The starting design is a 93-residue minibinder that lays its first strand alongside a strand of GG12239, a protein from the melanogaster group, and rests a helix on the neighbouring surface. The target sequence used here may be a single domain of that protein. All structures and effects on binding come from a model that predicts and rates the interface, not from measurement.

Target sequence: MGNAAHVAIIGHWKKSDMLLLNQNIFVQGRKRAKVSHKFHYTQKSDPKVISAVVLTNYDKSTFGAEGSLLEGGPNNIYCSIRLSARNNHDINFNLKIYSNNNVLQ

Starting design: SNERIYHFHAIFYNPEDLSRFTTIRVKAVVKDGILRIYGIREQEGTASGSSSPPRESNRKIRIPLPPSAKSAEEIARVIQDYFRAELERRYRQ

Predicted structure:
């Protein structure tokens, strides 16, 4: 049992940034296979430029699950993320996406 | 359990070329109001998928932790701010 917290910050996250999304993502793990989950974030009206993507991994073991940026993210108005977990581990993340309030030209 | 180990992962884009970035991975613990950072690994990468081999460091960094920084995410921001400032100094070279 790990007594650890794993936080990934992609981009530049400042205190003044506005929160665009705060979402928990859970996918139950499998005993003998990894699990993978793709998450897509888009904006429809009045899109703001993403400044940071923050992933907090709640899995109790060290490095049993991870998240990575597939497309978009910082300096874009959309973001695609892959979450994956090794066998016997859950995908159990909090995802926050922040903006510096810039608008794409 | 008297200590919680924080694993921090941050990706810093090169301000002069957004296709290039530096990934920094560290371990950290908080003890007696001090954030103690160790296990530092640094790796450069590109949007096309190429990356350098990771570079490891034996540095030990100690930062007074603001009392308001209690969550793992708040602690991660303190760590990010430290390394962002270090990388910005390098770019001035």
């Amino acid at each position: 049992m790990g007594n650890a917290a794993h936080v990934a910050i992609i981009g530049h996250w400042k205190k003044s940034d506005m929160l665009l999304l705060n979402q928990n993502i859970f996918v139950q793990g499998r005993k003998r296979a990894k699990v993978s989950h793709k998450f897509h974030y888009t904006q429809k009206s009045d899109p703001k430029v993403i400044s940071a993507v923050v992933l907090t991994n709640y899995d109790k073991s060290t490095f049993g699950a991870e998240g990575s940026l597939l497309e978009g993210g910082p300096n874009n108005i959309y973001c695609s993320i892959r979450l994956s977990a090794r066998n016997n581990h859950d995908i159990n993340f909090n995802l926050k996406i922040y903006s510096n309030n810039n608008v794409l030209q | 359990s008297n200590e919680r180990i924080y694993h921090f992962h941050a990706i810093f884009y090169n301000p002069e070329d957004l296709s290039r970035f530096t990934t920094i991975r560290v371990k950290a613990v908080v003890k007696d109001g001090i954030l103690r950072i160790y296990g530092i690994r640094e790796q450069e990468g590109t949007a096309s998928g190429s990356s350098s081999p990771p570079r490891e460091s034996n540095r030990k960094i100690r930062i007074p932790l603001p009392p308001s920084a209690k969550s793992a995410e708040e602690i991660a921001r303190v760590i990010q701010d430290y390394f962002r400032a270090e990388l910005e100094r390098r770019y001035r070279q």

The binder's I5, H7, H9 and I11 form backbone hydrogen bonds along the target stretch from N3 to G11, and its Y13 lies against target G11 and P74. From the binder's helix, E73, A76, R77, Q80 and R84 cover a patch that includes target V7, I9, H12 and W13. Each design below mutates the incumbent, meaning the best design so far, and is compared with it. Residues belong to the binder unless marked as the target's.

E73I replaces a helix glutamate that sits against target W13 and T56, hydrogen bonds to that threonine and forms a salt bridge with target K96. Predicted affinity falls sharply, and the starting design remains the incumbent. The mutant cannot be placed reliably on the target. Isoleucine offers a hydrophobic surface but has neither a charge nor a side-chain acceptor, so the loss of the polar interactions is the likely cause.

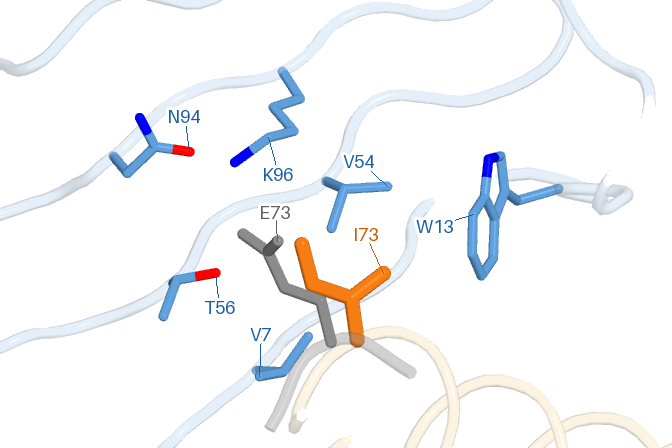
E73I with target V7, W13, V54, T56, N94 and K96; close-ups show the old side chain in gray, the new one in orange and target residues in blue. Here and below, any dashes link polar atoms that lie close in one sampled model; the description keeps to bonds found in a majority of the models.

I11R changes a strand residue whose backbone pairs with target I9 and G11 and whose side chain rests on target I10. This design outperforms the start by a wide margin in silico and becomes the incumbent. Arginine keeps the same contacts, while Q80 gains packing against target W13 and loses its hydrogen bond to the backbone of target G11. The arginine's aliphatic stem may stand in for isoleucine while its charged tip reaches water, but the contacts do not explain so large a gain.

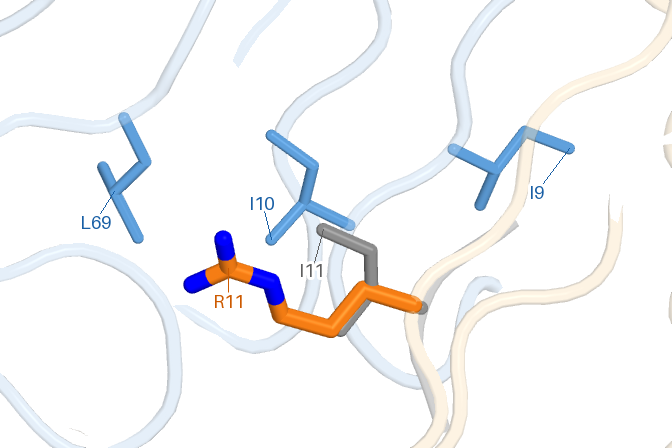
I11R beside target I9, I10 and L69.

E73Y puts an aromatic ring in place of the glutamate that engages target W13, T56 and K96. The design underperforms badly in silico and is set aside. No dependable binding arrangement emerges. Tyrosine can hydrogen bond, but it is neutral and much bulkier, so it probably cannot reproduce the way a carboxylate joins the target's threonine and lysine.

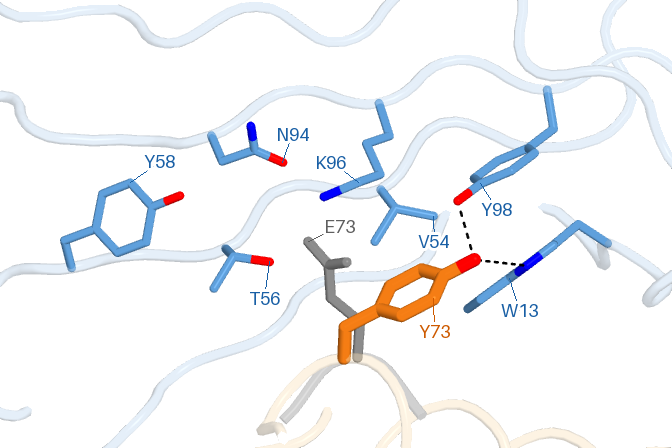
E73Y among target W13, V54, T56, Y58, N94, K96 and Y98.

A76G removes the methyl group that the helix presses against target V7 and I9. Predicted affinity falls, so alanine stays. Glycine only grazes target I9, and Q80 trades its packing on target W13 for a hydrogen bond to the backbone of target G11. The methyl probably fills a small hydrophobic space, and glycine's flexibility may also make the helix less stable.

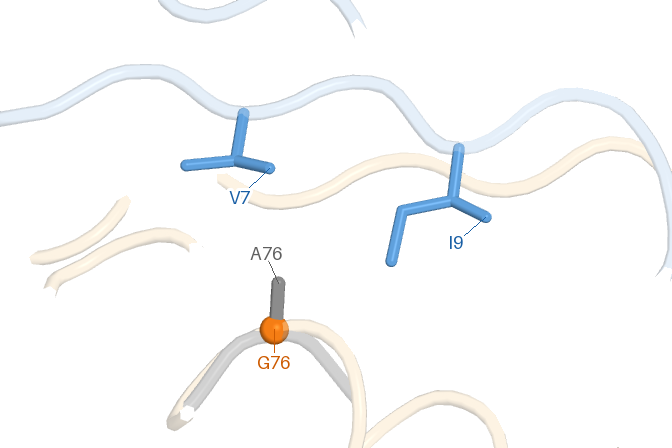
A76G facing target V7 and I9.

E73A trims the glutamate to a methyl, removing the part that reaches target T56 and K96 beside target W13. The result is a steep fall in predicted affinity, and the mutation is dropped. The model finds no convincing complex. Because alanine suits helices and is unlikely to clash, this points to the missing glutamate interactions, more than to crowding, as the trouble at this position.

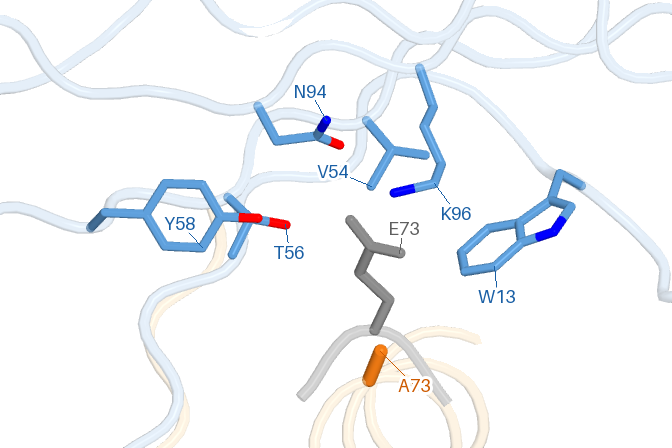
E73A with target W13, V54, T56, Y58, N94 and K96.

A76W places the largest side chain where alanine meets target V7 and I9. In silico it greatly underperforms the incumbent, which is retained. The binder no longer has a well-defined position on the target. Although the patch is hydrophobic, the helix seems to lie too close to it for an indole ring to fit between them.

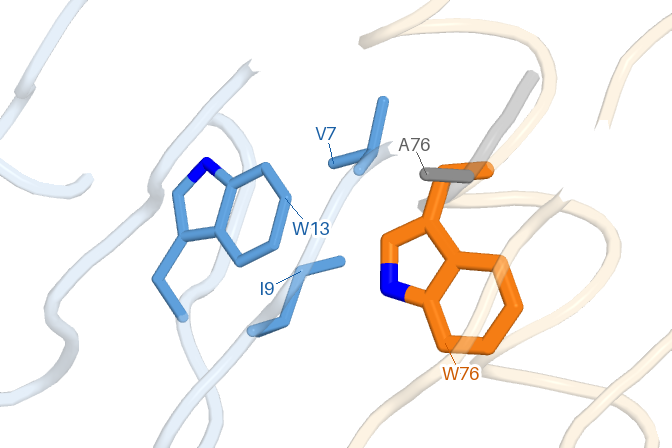
A76W near target V7, I9 and W13.

Y13Q exchanges the strand tyrosine, which in the incumbent covers target I10, G11 and P74, for a flexible amide. Predicted affinity falls a long way, and tyrosine is kept. Glutamine makes no lasting contact with the target. Among other shifts, L18 leaves target N75, Q80 loses its packing on target W13, and F8 moves from target I9 to V7. A flat ring is well suited to lying against proline and the exposed backbone of glycine, and glutamine probably cannot supply that surface.

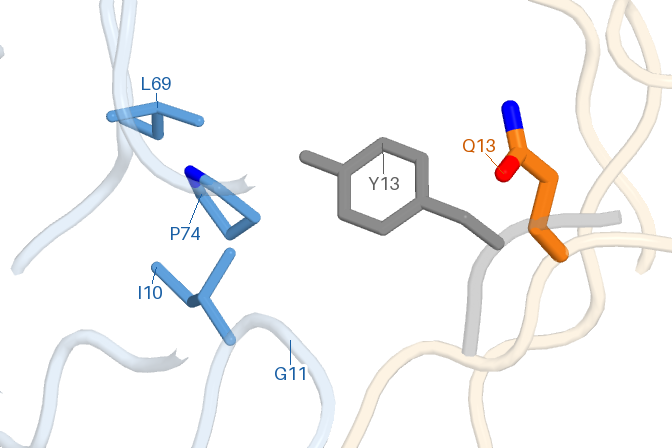
Y13Q with target I10, G11, L69 and P74.

R4E reverses the charge of a loop residue near the binder's N terminus that only brushes target N3. Predicted affinity rises, and the new incumbent carries both R4E and I11R. Glutamate touches target N3 just as lightly, while I5 loses its backbone pairing with target A5 and Q80 its packing on target W13. These contacts do not account for the improvement. A more favorable overall charge balance is one possibility.

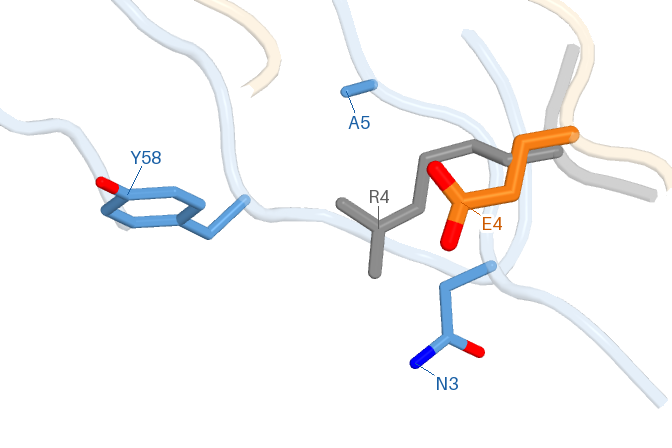
R4E near target N3, A5 and Y58.

E73K reverses a charge on the helix, where glutamate now lies against target W13, V54 and T56 and retains its polar links to target T56 and K96. This design underperforms severely in silico and is discarded. It yields no trustworthy bound structure. Lysine would bring a positive charge close to target K96, but neutral replacements also fare poorly, so losing the carboxylate is the simplest shared explanation.

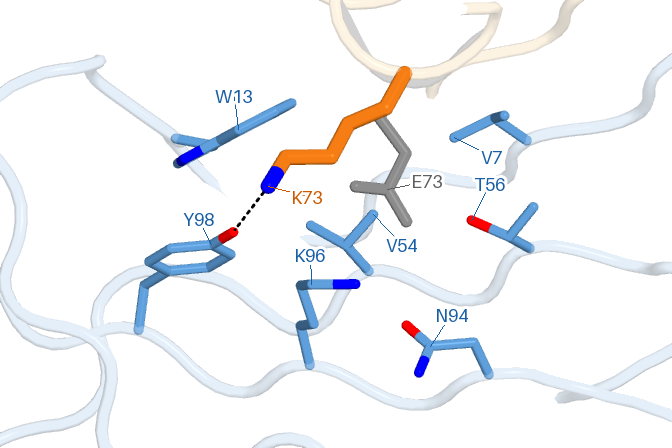
E73K among target V7, W13, V54, T56, N94, K96 and Y98.

A76I offers a larger aliphatic group to target V7 and I9, the residues that alanine contacts. Predicted affinity falls far below the incumbent's, and alanine is again retained. The model cannot settle on a placement for the binder. Isoleucine matches the chemistry of the patch, so its branched bulk is the probable obstacle. Together with glycine and tryptophan, it suggests a space about the size of a methyl, where overfilling costs more than leaving a gap.

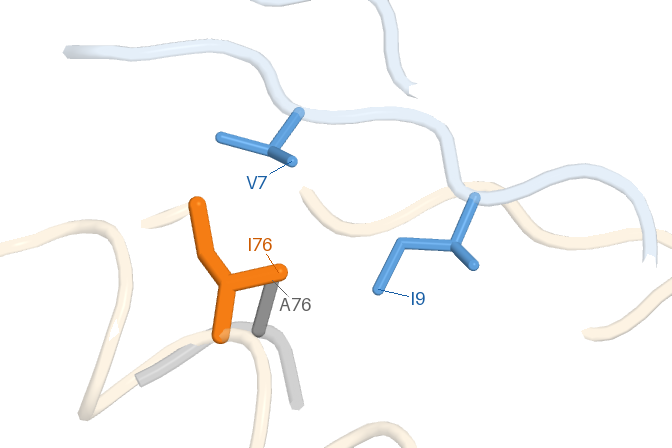
A76I laid onto the earlier design's pose, with target V7 and I9.

Y13S keeps a hydroxyl but removes the ring that lies across target I10, G11 and P74. The design heavily underperforms in silico and is not carried forward. Serine has no stable target contact, R11 loses both its packing on target I10 and its backbone bond to target G11, and H7 comes away from target F63. As with glutamine, the missing ring is the likely cause, and here its loss appears to loosen the adjacent strand pairing too.

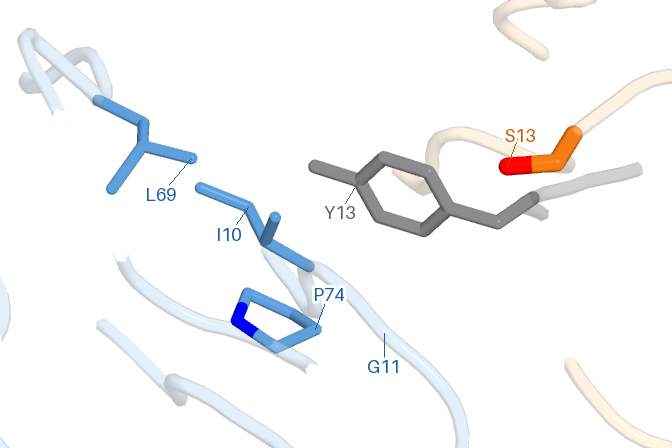
Y13S beside target I10, G11, L69 and P74.

R77V shortens a helix arginine that stretches along target W13 and K15. A large fall in predicted affinity follows, leaving the incumbent in place. Valine still meets target W13 but no longer reaches target K15, and the hydrogen bond from Q80 moves from the backbone of target W13 to that of target G11. The site seems to reward a long side chain, and valine's low preference for helices may add to the cost.

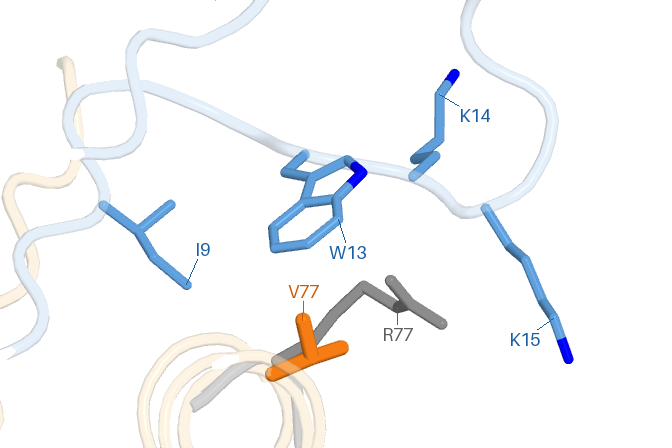
R77V with target I9, W13, K14 and K15.

A10R introduces a long, charged side chain at a strand position where alanine makes only glancing contact with target I9. It underperforms by a large margin in silico and is rejected. No reliable complex is predicted. Neighbouring side chains on a strand point in opposite directions, so position 10 has a different environment from the arginine at 11. Here the charge probably ends up against hydrophobic surface with no partner to compensate it.

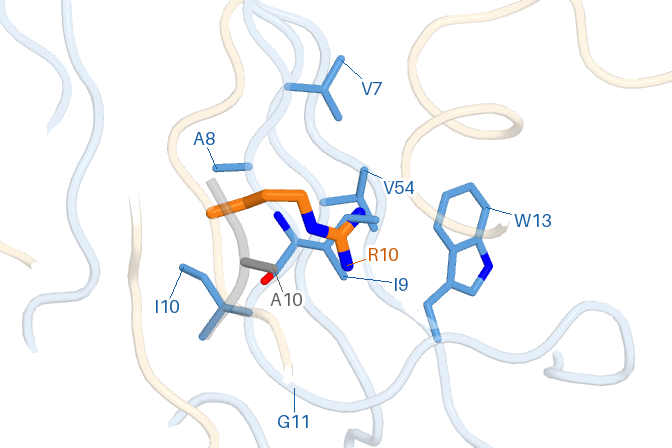
A10R laid onto the earlier design's pose, with target V7, A8, I9, I10, G11, W13 and V54.

Y6S replaces a tyrosine at the start of the strand that lightly touches target A5. Predicted affinity falls steeply, so the incumbent stands. Serine skims target A4 and A5, H7 loses its contact with target F63, and Q80 gains a hydrogen bond to the backbone of target G11. The tyrosine's faint direct contact hardly explains a loss this large. Its ring may instead help hold the binder's strand in shape for pairing.

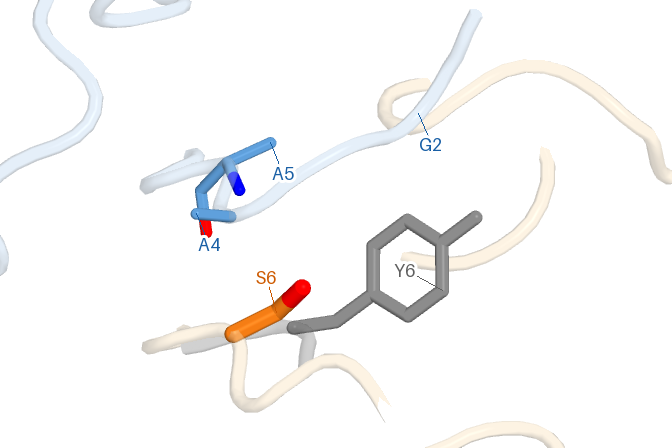
Y6S near target G2, A4 and A5.

A10F puts a nonpolar ring on the strand where alanine just reaches target I9. The design outperforms the incumbent in silico and takes its place, adding A10F to R4E and I11R. Phenylalanine packs against target I9, F8 shifts from that residue to target V7, and E73 also gains contact with target V7. H7 gives up its backbone pairing with target V7 and gains a backbone hydrogen bond to target H6. Fuller burial of the target's valine and isoleucine is the likely benefit.

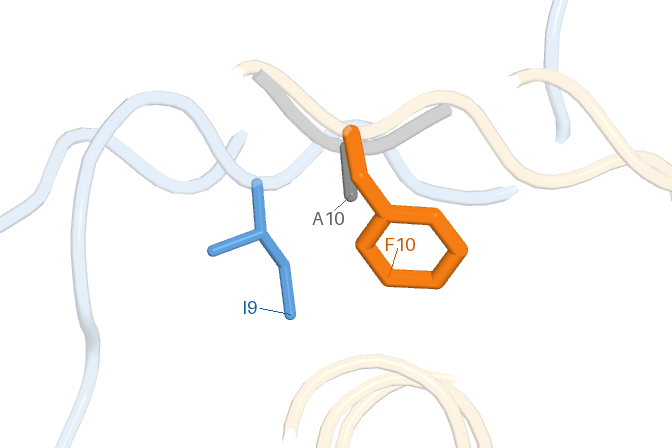
A10F beside target I9.

F10D swaps that newly placed ring on target I9 for a short acidic side chain. Predicted affinity falls drastically, and phenylalanine stays. The model gives no credible docked arrangement. Since arginine also does poorly here, the site appears to disfavor charge of either sign, presumably because a charged group must shed water to sit against isoleucine. Aspartate is also a poor strand former.

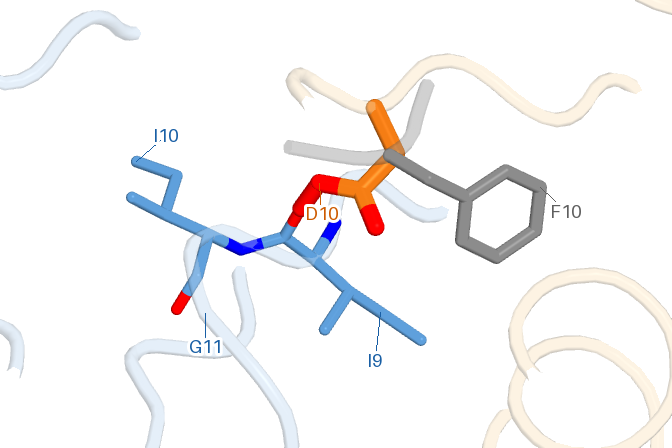
F10D with target I9, I10 and G11.

L18D makes an acid of a loop leucine that leans on target N75. Predicted affinity is essentially unchanged, and the incumbent keeps its leucine. Aspartate retains only a faint contact with target N75. The packing at this loop therefore seems to contribute little, perhaps because the site is open enough for a charge to remain in water.

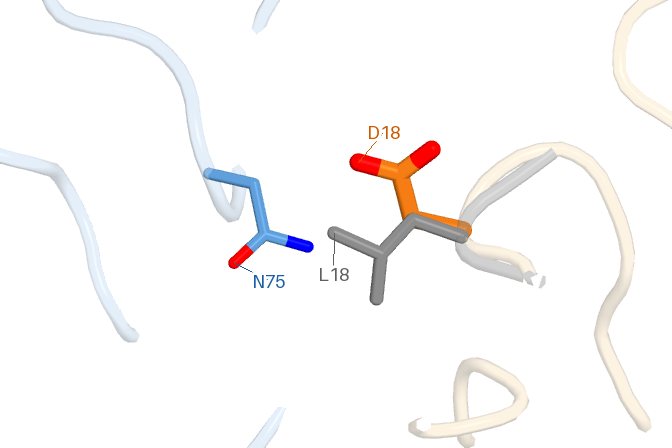
L18D next to target N75.

Y6F removes only the hydroxyl from the tyrosine, which in the current incumbent rests against target H6. The two designs perform about equally in silico, so the mutation is not adopted. Phenylalanine touches target H6 more lightly, and R25 gains a hydrogen bond to target N3. Set beside the serine result, obtained on an earlier incumbent, this suggests that the ring matters at position 6 and the hydroxyl is dispensable.

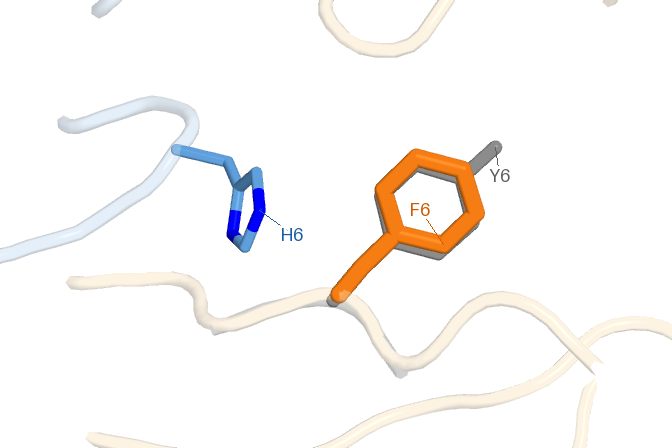
Y6F beside target H6.

H9L alters a mid-strand residue whose backbone pairs with target V7 and I9 and whose side chain lies over target A8. Predicted affinity holds about level, and histidine is retained. Leucine preserves both the pairing and the contact with target A8. This position probably contributes mainly through its backbone, with either side chain able to cover the small alanine opposite.

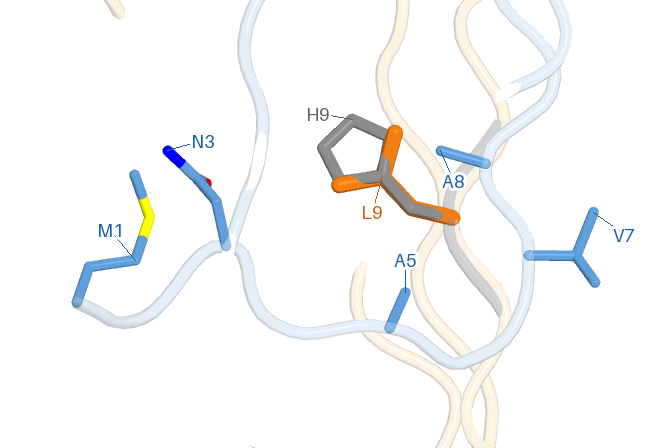
H9L with target M1, N3, A5, V7 and A8.

The best design overall carries R4E, A10F and I11R. It far outperforms the starting design in silico, and its interface is predicted with confidence.

Final design: SNEEIYHFHFRFYNPEDLSRFTTIRVKAVVKDGILRIYGIREQEGTASGSSSPPRESNRKIRIPLPPSAKSAEEIARVIQDYFRAELERRYRQ

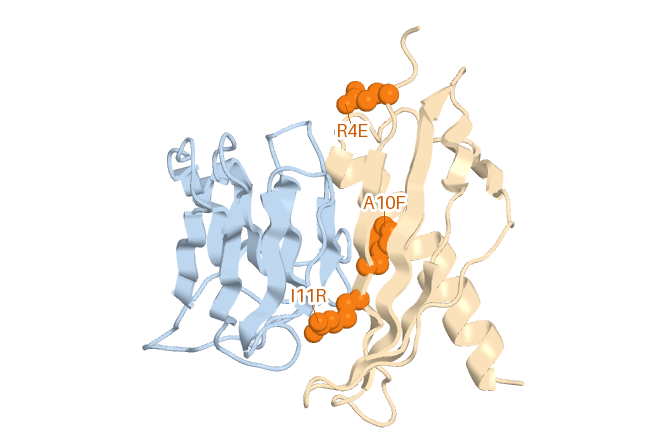
The whole final complex, with the target in pale blue, the binder in pale orange and the side chains that differ from the start as orange spheres.

For this target, the predictions favor a binder strand that pairs its backbone with target H6 through G11, using positions 7, 9 and 11. Along that strand they favor phenylalanine at 10 to cover target I9, tyrosine at 13 to lie over target I10, G11 and P74, and an aromatic ring at 6. Arginine is strongly preferred to isoleucine at 11, and glutamate is preferred to arginine at 4, although the contacts explain neither preference. There is more freedom at 9, which accepts histidine or leucine, and at 18, which accepts leucine or aspartate.

On the helix, the predictions favor glutamate at 73 to engage target T56 and K96, alanine at 76 to fit closely against target V7 and I9, and the long arginine at 77 to span target W13 and K15. Q80 and R84 add hydrogen bonds around target H12 and W13, though neither is tested by mutation. The changes to avoid are removing the carboxylate at 73, adding bulk or losing the methyl at 76, shortening 77 to valine, placing a charge at 10, and trading the ring at 6 or 13 for a smaller polar side chain.